Side-chain recognition between a nanobody and an Arm DNA-binding domain

The target is an Arm DNA-binding domain-containing protein from Alistipes, and the sequence used here may represent just one domain of it. The binder is a nanobody of 115 residues. All structures and binding effects described here are predicted by computation, and none has been measured.

Target sequence: MNTSVSAMLFTSKTLANGEHPLMLRLTKNRKLKYISLHLSLNAQYWDAKKGRPRRHCPNREKIIALIEQKIREYEE

Starting nanobody: QVQLVESGGALVQPGGSLRLSCAASGFSVSINYLRWYRQAPGKEREWVAGMNSVGDSTSYEDSVKGRFTISRDDARNTVYLQMNSLKPEDTAVYYCNVDLRRDYWGQGTQVTVSS

The predicted pose of the binder on its target:
Amino acid sequence: MNTSVSAMLFTSKTLANGEHPLMLRLTKNRKLKYISLHLSLNAQYWDAKKGRPRRHCPNREKIIALIEQKIREYEE
Amino acid sequence: QVQLVESGGALVQPGGSLRLSCAASGFSVSINYLRWYRQAPGKEREWVAGMNSVGDSTSYEDSVKGRFTISRDDARNTVYLQMNSLKPEDTAVYYCNVDLRRDYWGQGTQVTVSS
Repeated sequence: MNTSVSAMLFTSKTLANGEHPLMLRLTKNRKLKYISLHLSLNAQYWDAKKGRPRRHCPNREKIIALIEQKIREYEE
Repeated sequence: QVQLVESGGALVQPGGSLRLSCAASGFSVSINYLRWYRQAPGKEREWVAGMNSVGDSTSYEDSVKGRFTISRDDARNTVYLQMNSLKPEDTAVYYCNVDLRRDYWGQGTQVTVSS
């Protein structure tokens, strides 16, 4: 399976509250797809290099758990 | 195995209240996107309420705002829909839904609002 899965903050879209959607980025057979994780974050709380929320992010541990669960779901 | 079981639907008079429950198994409600939908006879299933994946934001269809409240109990792995000030147009089968790579639905629970 040529599948790569990672989390990203989709900063090209800005919601009414100024936040950005948190997405799962999939690459399968050289095709790119984005799946919504159904929450949004302010960019100040996102660490783009690590692909995870920063230490001061509200609900940080839940967001990390969500990301890990979603990555496992698609890496099978 | 992923399973959703709705309950709490009943016949009530206009202005009444009901609380619907959605008991979940096979996944944790505390980190997943749970939604309520409803379907009246002859109509398409429509979104009613949702709670974001971490539970810190809720959203509602315009016609139910201020009357319906989605909530969850992580310890019981259950999602609720509190419905107040019920109207005849709220009559429908109510479904809960989770997206775990594909949509999973419960069997539905019937709410009937009638004099």

The site has two parts. Target residues S36, L37, H38 and L39 form a short stretch of strand and loop. Nearby, a helical surface presents the nonpolar I63, A65 and L66 among K62, Q69, K70, E73 and Y74, with the loop residues N59 and E76 at either end.

Residues are numbered sequentially along each chain, without an antibody numbering scheme. Mutations are always in the nanobody, and each variant is compared with its parent, the best design up to that point. The first parent is the starting nanobody, which has no reliable placement on the target.

The first variant, S53H, exchanges a small CDR2 serine, whose contacts cannot yet be assigned, for an imidazole ring. It ranks lower than the parent. The binding mode remains unresolved, so contacts offer no explanation.

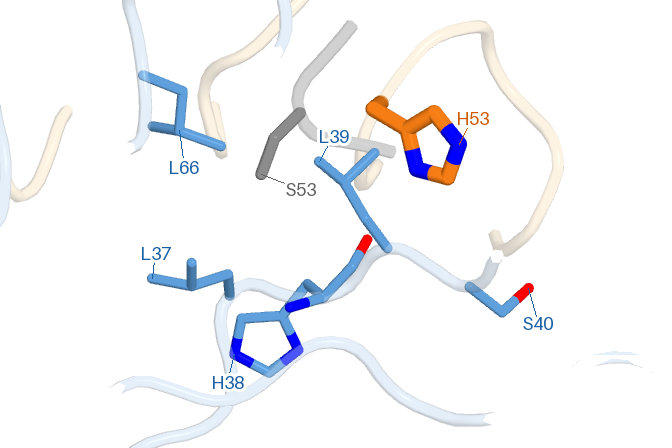
S53H near target L37, H38, L39 and L66, with the old side chain in gray, the new one in orange and target residues in blue. These views use one predicted model apiece and draw its polar contacts as dashes; the text counts only contacts that most of the models share.

V54I in CDR2 and D99E in CDR3 each add one carbon to a residue with no established partner. This variant ranks higher and becomes the parent. A defined pose now appears, in which I54 packs against target L39, N59, K62 and I63, while E99 lies against target H38 and hydrogen-bonds to it. Extra reach may help both side chains, one toward a largely nonpolar patch and the other toward a polar ring, but their contributions cannot be separated.

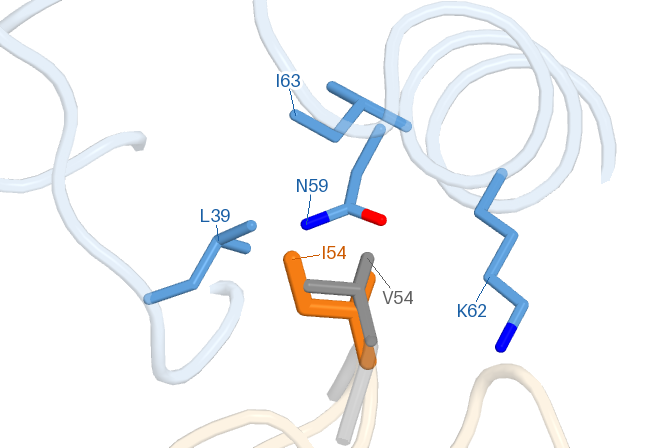
V54I with target L39, N59, K62 and I63.

The next variant combines I54Y, at that patch, with L100E, at a CDR3 leucine that only grazes target Q69, K70, E73 and Y74. It ranks far lower, and its placement becomes uncertain. Tyrosine may be too large for the space isoleucine fills, and glutamate may be repelled by target E73. Either could be responsible.

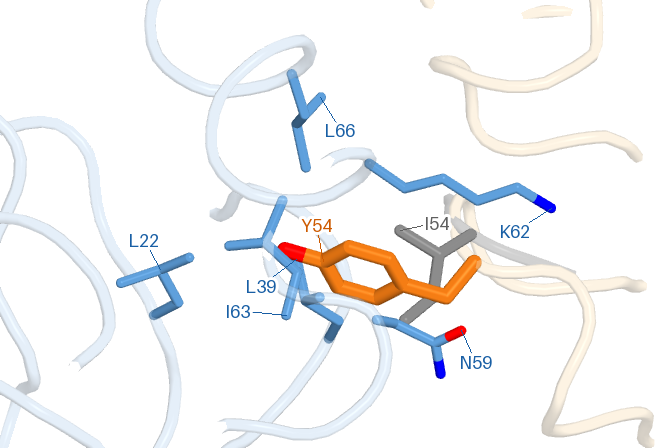
I54Y, overlaid on the parent's pose, with target L39, N59, K62, I63 and L66.

Y33S removes a CDR1 aromatic ring that rests on target H38. The ranking is essentially unchanged, and the parent is retained. Serine still touches H38, although the nanobody loses the contacts of I31 with target A65 and S53 with target L66, along with the hydrogen bond from N32 to target Q69. The ring appears dispensable in this background.

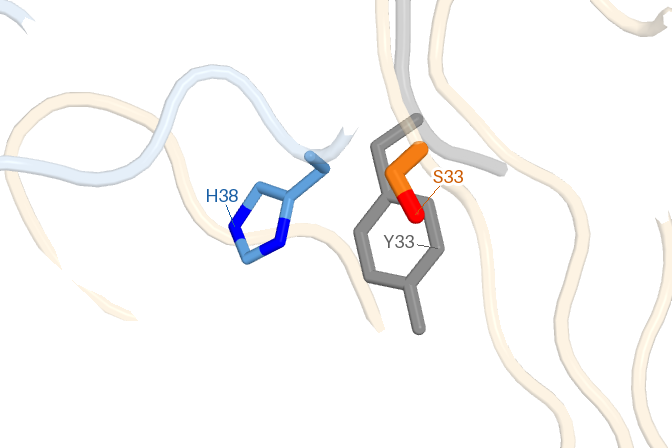
Y33S beside target H38.

I31F enlarges a CDR1 residue lying on target A65, L66 and Q69, and L100I rearranges the branching of the loosely engaged leucine. The variant ranks about level with the parent and is not carried forward. F31 covers the same three residues, I100 makes no lasting contact, and I54 gains target L66. Nanobody N32 loses its bond to target Q69, while in the framework both a salt bridge from D74 and a like-charge approach from R72 to target K62 disappear. Gains and losses may roughly cancel.

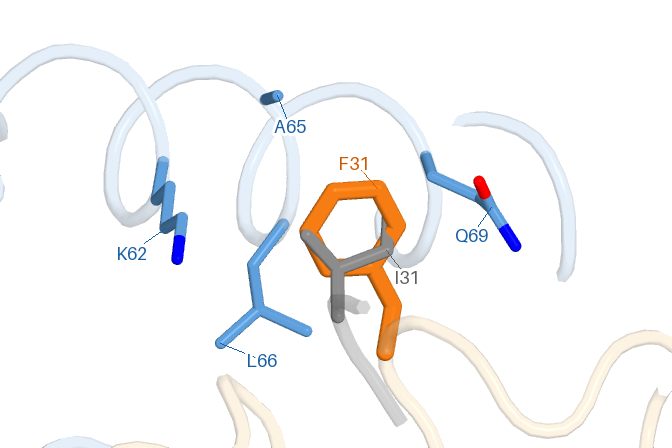
I31F against target K62, A65, L66 and Q69.

S53F is next paired with L100K. In the parent, S53 hydrogen-bonds to the backbone of target L37, shares a main-chain hydrogen bond with target H38 and packs on target L66, whereas L100 merely brushes the helix. The pair ranks lower, with no dependable pose. A phenyl ring cannot replace a hydroxyl's hydrogen bond and may crowd the target backbone, though lysine near target K70 could also be unfavorable.

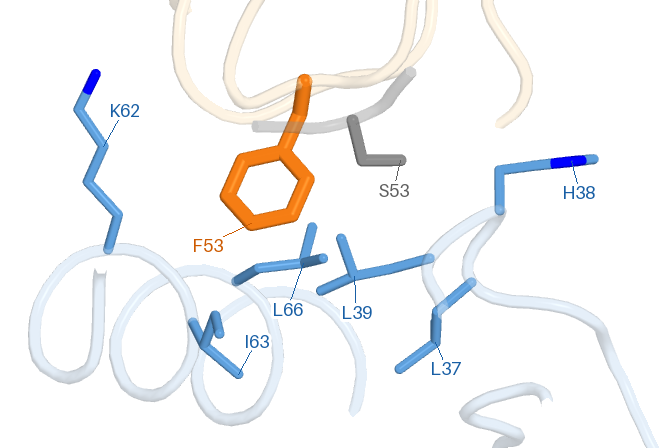
S53F with target L37, H38, L39, K62 and L66.

Another variant makes the same S53F mutation alongside S30Y, at a CDR1 serine in slight contact with target K62. This combination ranks far below the parent and cannot be placed reliably. The recurrence of F53 casts suspicion on bulk at that position, but the tyrosine may carry a cost of its own.

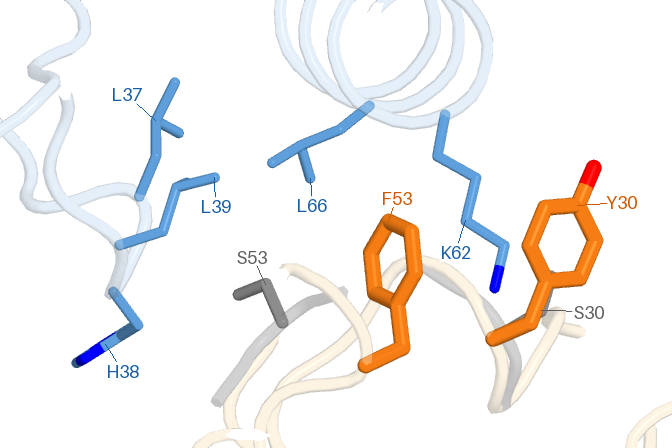
S53F and S30Y, overlaid on the parent's pose, near target L37, H38, K62 and L66.

S53M puts a flexible chain in place of the backbone-bonding serine, and L100Q makes the peripheral leucine polar. The result ranks lower, again without a settled binding mode. Flexibility may not make up for added size and a missing hydroxyl at position 53, although the glutamine's share is unknown.

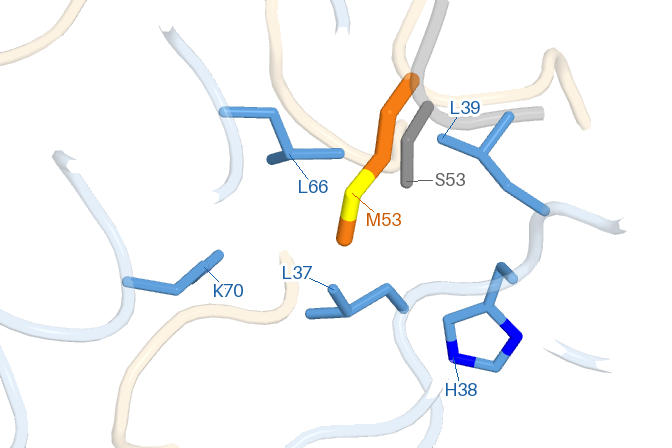
S53M near target L37, H38, L39, L66 and K70.

N32I replaces a CDR1 amide that hydrogen-bonds to target Q69 and K70, and Y33S again removes the ring from target H38. Together they rank far lower, and no clear pose survives. Since Y33S alone is neutral in this parent, N32I is the likely cause, by itself or in combination. Isoleucine offers the two polar target side chains no hydrogen-bonding partner.

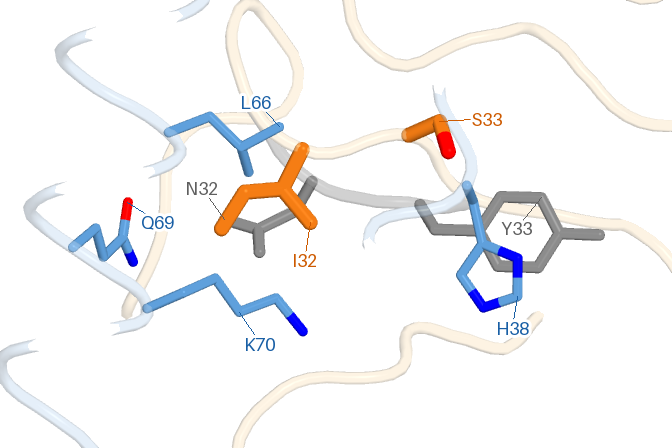
N32I and Y33S with target H38, L66, Q69 and K70.

G55T adds a side chain to a CDR2 glycine that has no steady contact with the target. The variant ranks far higher and takes over as parent. Threonine itself only skims target L39, but the surrounding contacts shift. Nanobody N52 now hydrogen-bonds to the backbone of target H38, the backbone of S30 bonds to target K62, and I31 packs on K62 as well. S53 gives up its contacts with target L37, H38 and L66. The benefit is probably indirect: a branched residue restricts the backbone much more than glycine does and may hold CDR2 in a more suitable shape.

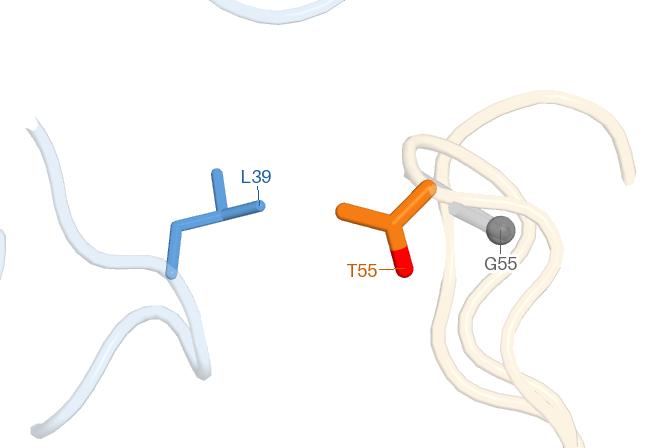
G55T beside target L39.

In this parent, I31 packs on target K62, A65 and L66, and L100 on target E73. A variant carrying I31N and L100W ranks far lower. Its pose is undefined, which leaves two plausible explanations: asparagine is a poor match for the nonpolar face of the helix, or tryptophan is too bulky beside E73.

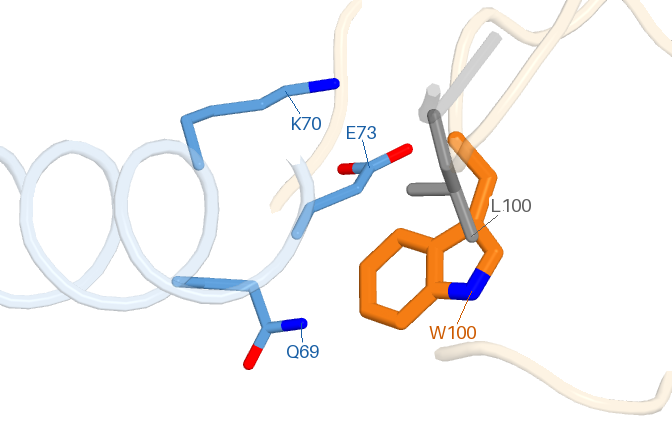
L100W near target Q69, K70 and E73.

N52D converts the amide that bonds to the backbone of target H38 into a carboxylate of nearly the same shape. This single mutation ranks far below the parent. D52 barely reaches target L39, and the contacts of nanobody S30 with target K62, Y33 with target H38 and I54 with target I63 are lost. Aspartate cannot donate a hydrogen bond as asparagine does, and its charge is probably costly to bury beside a leucine.

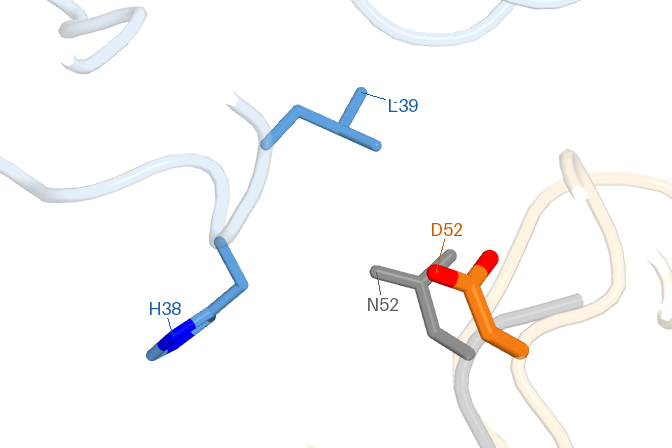
N52D with target H38 and L39.

S53Q lengthens a serine whose backbone now bonds to target K62, while E99T shortens a glutamate that at this stage lightly touches target H38 and K70. The variant ranks far lower and lacks a credible pose. Glutamine, though polar, is another large replacement at position 53, and threonine gives up both reach and charge, so neither can be singled out.

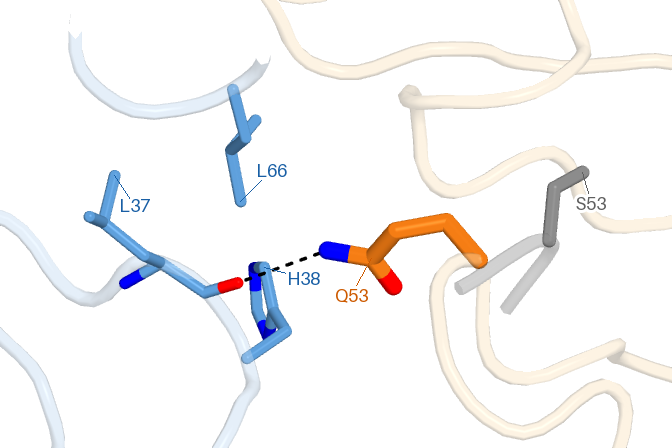
S53Q near target L37, H38 and L66.

S30F and N32M place nonpolar side chains on two CDR1 residues, the first bonded through its backbone to target K62 and the second hydrogen-bonded to target Q69. Here too the ranking is far lower and the placement unclear. Read alongside the variants containing S30Y and N32I, this suggests that the loop prefers small polar residues at these positions, although none of the four mutations is tested alone.

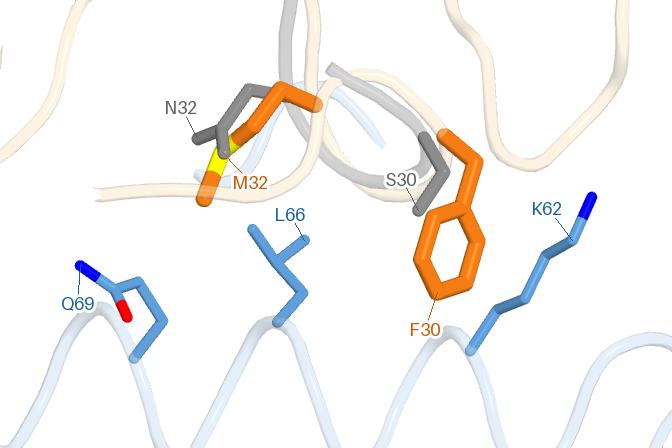
N32M and S30F with target K62, L66 and Q69.

N52M removes the amide bonded to the backbone of target H38, and L100H replaces the leucine resting on target E73. The pair ranks higher and becomes the parent. M52 packs on target H38 and L39, and H100 keeps the contact with E73. In CDR3, E99 now packs on target H38 and R102 forms a salt bridge with target E76, while the backbone bonds from S30 and S53 to target K62 vanish. Nonpolar packing can apparently substitute for the hydrogen bond at position 52, whereas aspartate supplies little of either. Histidine may also suit its acidic neighbor, so the credit remains shared.

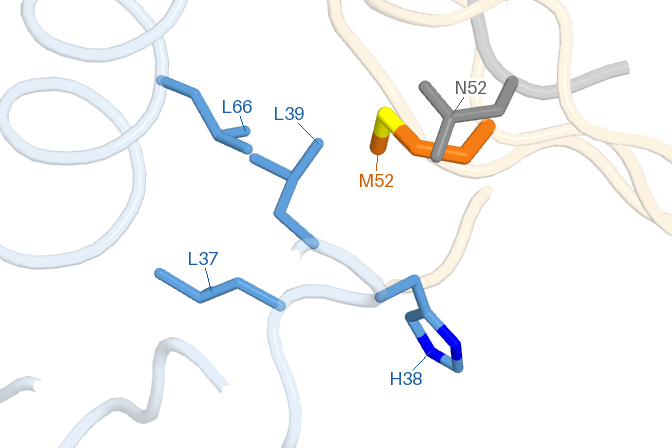
N52M with target L37, H38, L39 and L66.

Y33G strips away the side chain lying on target H38. It is combined with E99R, which reverses the charge of a residue that packs on and hydrogen-bonds to H38 and bonds through its backbone to target K70. The variant ranks far lower, with no trustworthy pose. Arginine may be ill suited to the vicinity of H38 and K70, and glycine may loosen CDR1 in a way that serine does not.

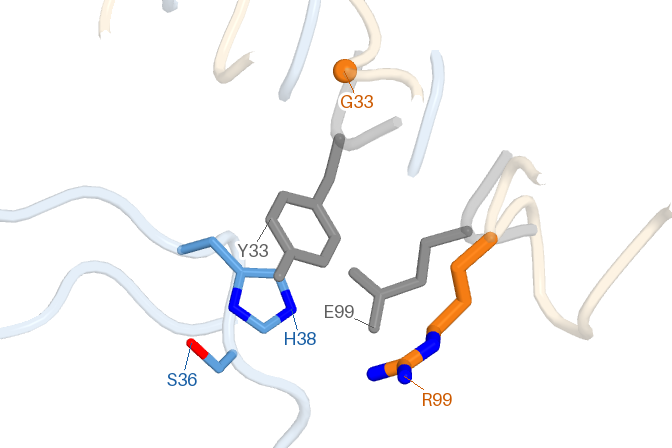
E99R and Y33G near target S36 and H38.

The best design overall carries N52M, V54I, G55T, D99E and L100H. It ranks far higher than the starting nanobody, and its interface is predicted with moderate confidence.

Final nanobody: QVQLVESGGALVQPGGSLRLSCAASGFSVSINYLRWYRQAPGKEREWVAGMMSITDSTSYEDSVKGRFTISRDDARNTVYLQMNSLKPEDTAVYYCNVEHRRDYWGQGTQVTVSS

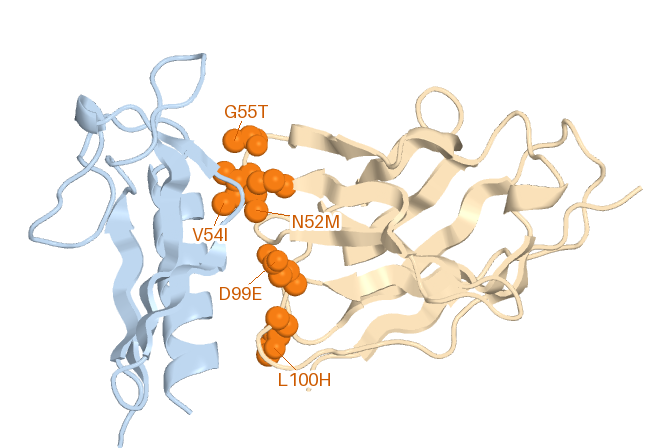
The whole final complex, with the target in pale blue, the nanobody in pale orange and the side chains that differ from the start as orange spheres.

The predictions favor a nonpolar center with polar contacts around it. Nanobody I54 covers target L39, N59, K62, I63 and L66, and I31 covers target K62, A65 and L66, where phenylalanine also seems acceptable. Target H38 is met by nanobody M52, E99 and Y33, of which the tyrosine appears replaceable by serine. Position 52 suits an uncharged side chain, position 32 an amide facing target Q69, and position 55 threonine over glycine, probably for loop shape. Along the helix, nanobody H100 packs on target E73, R101 packs on target E73 and Y74 and bonds to E73 through its backbone, and R102 pairs with target E76. Framework R72 remains close to the like charge of target K62.

The clearest things to avoid, according to the predictions, are aspartate at nanobody position 52 and larger replacements for S53, all of which occur in lower-ranking variants. Paired mutations also argue, less directly, against aromatic rings at 30 and 54, asparagine at 31, nonpolar residues at 32, glycine at 33, threonine or arginine at 99, and a full charge or tryptophan at 100.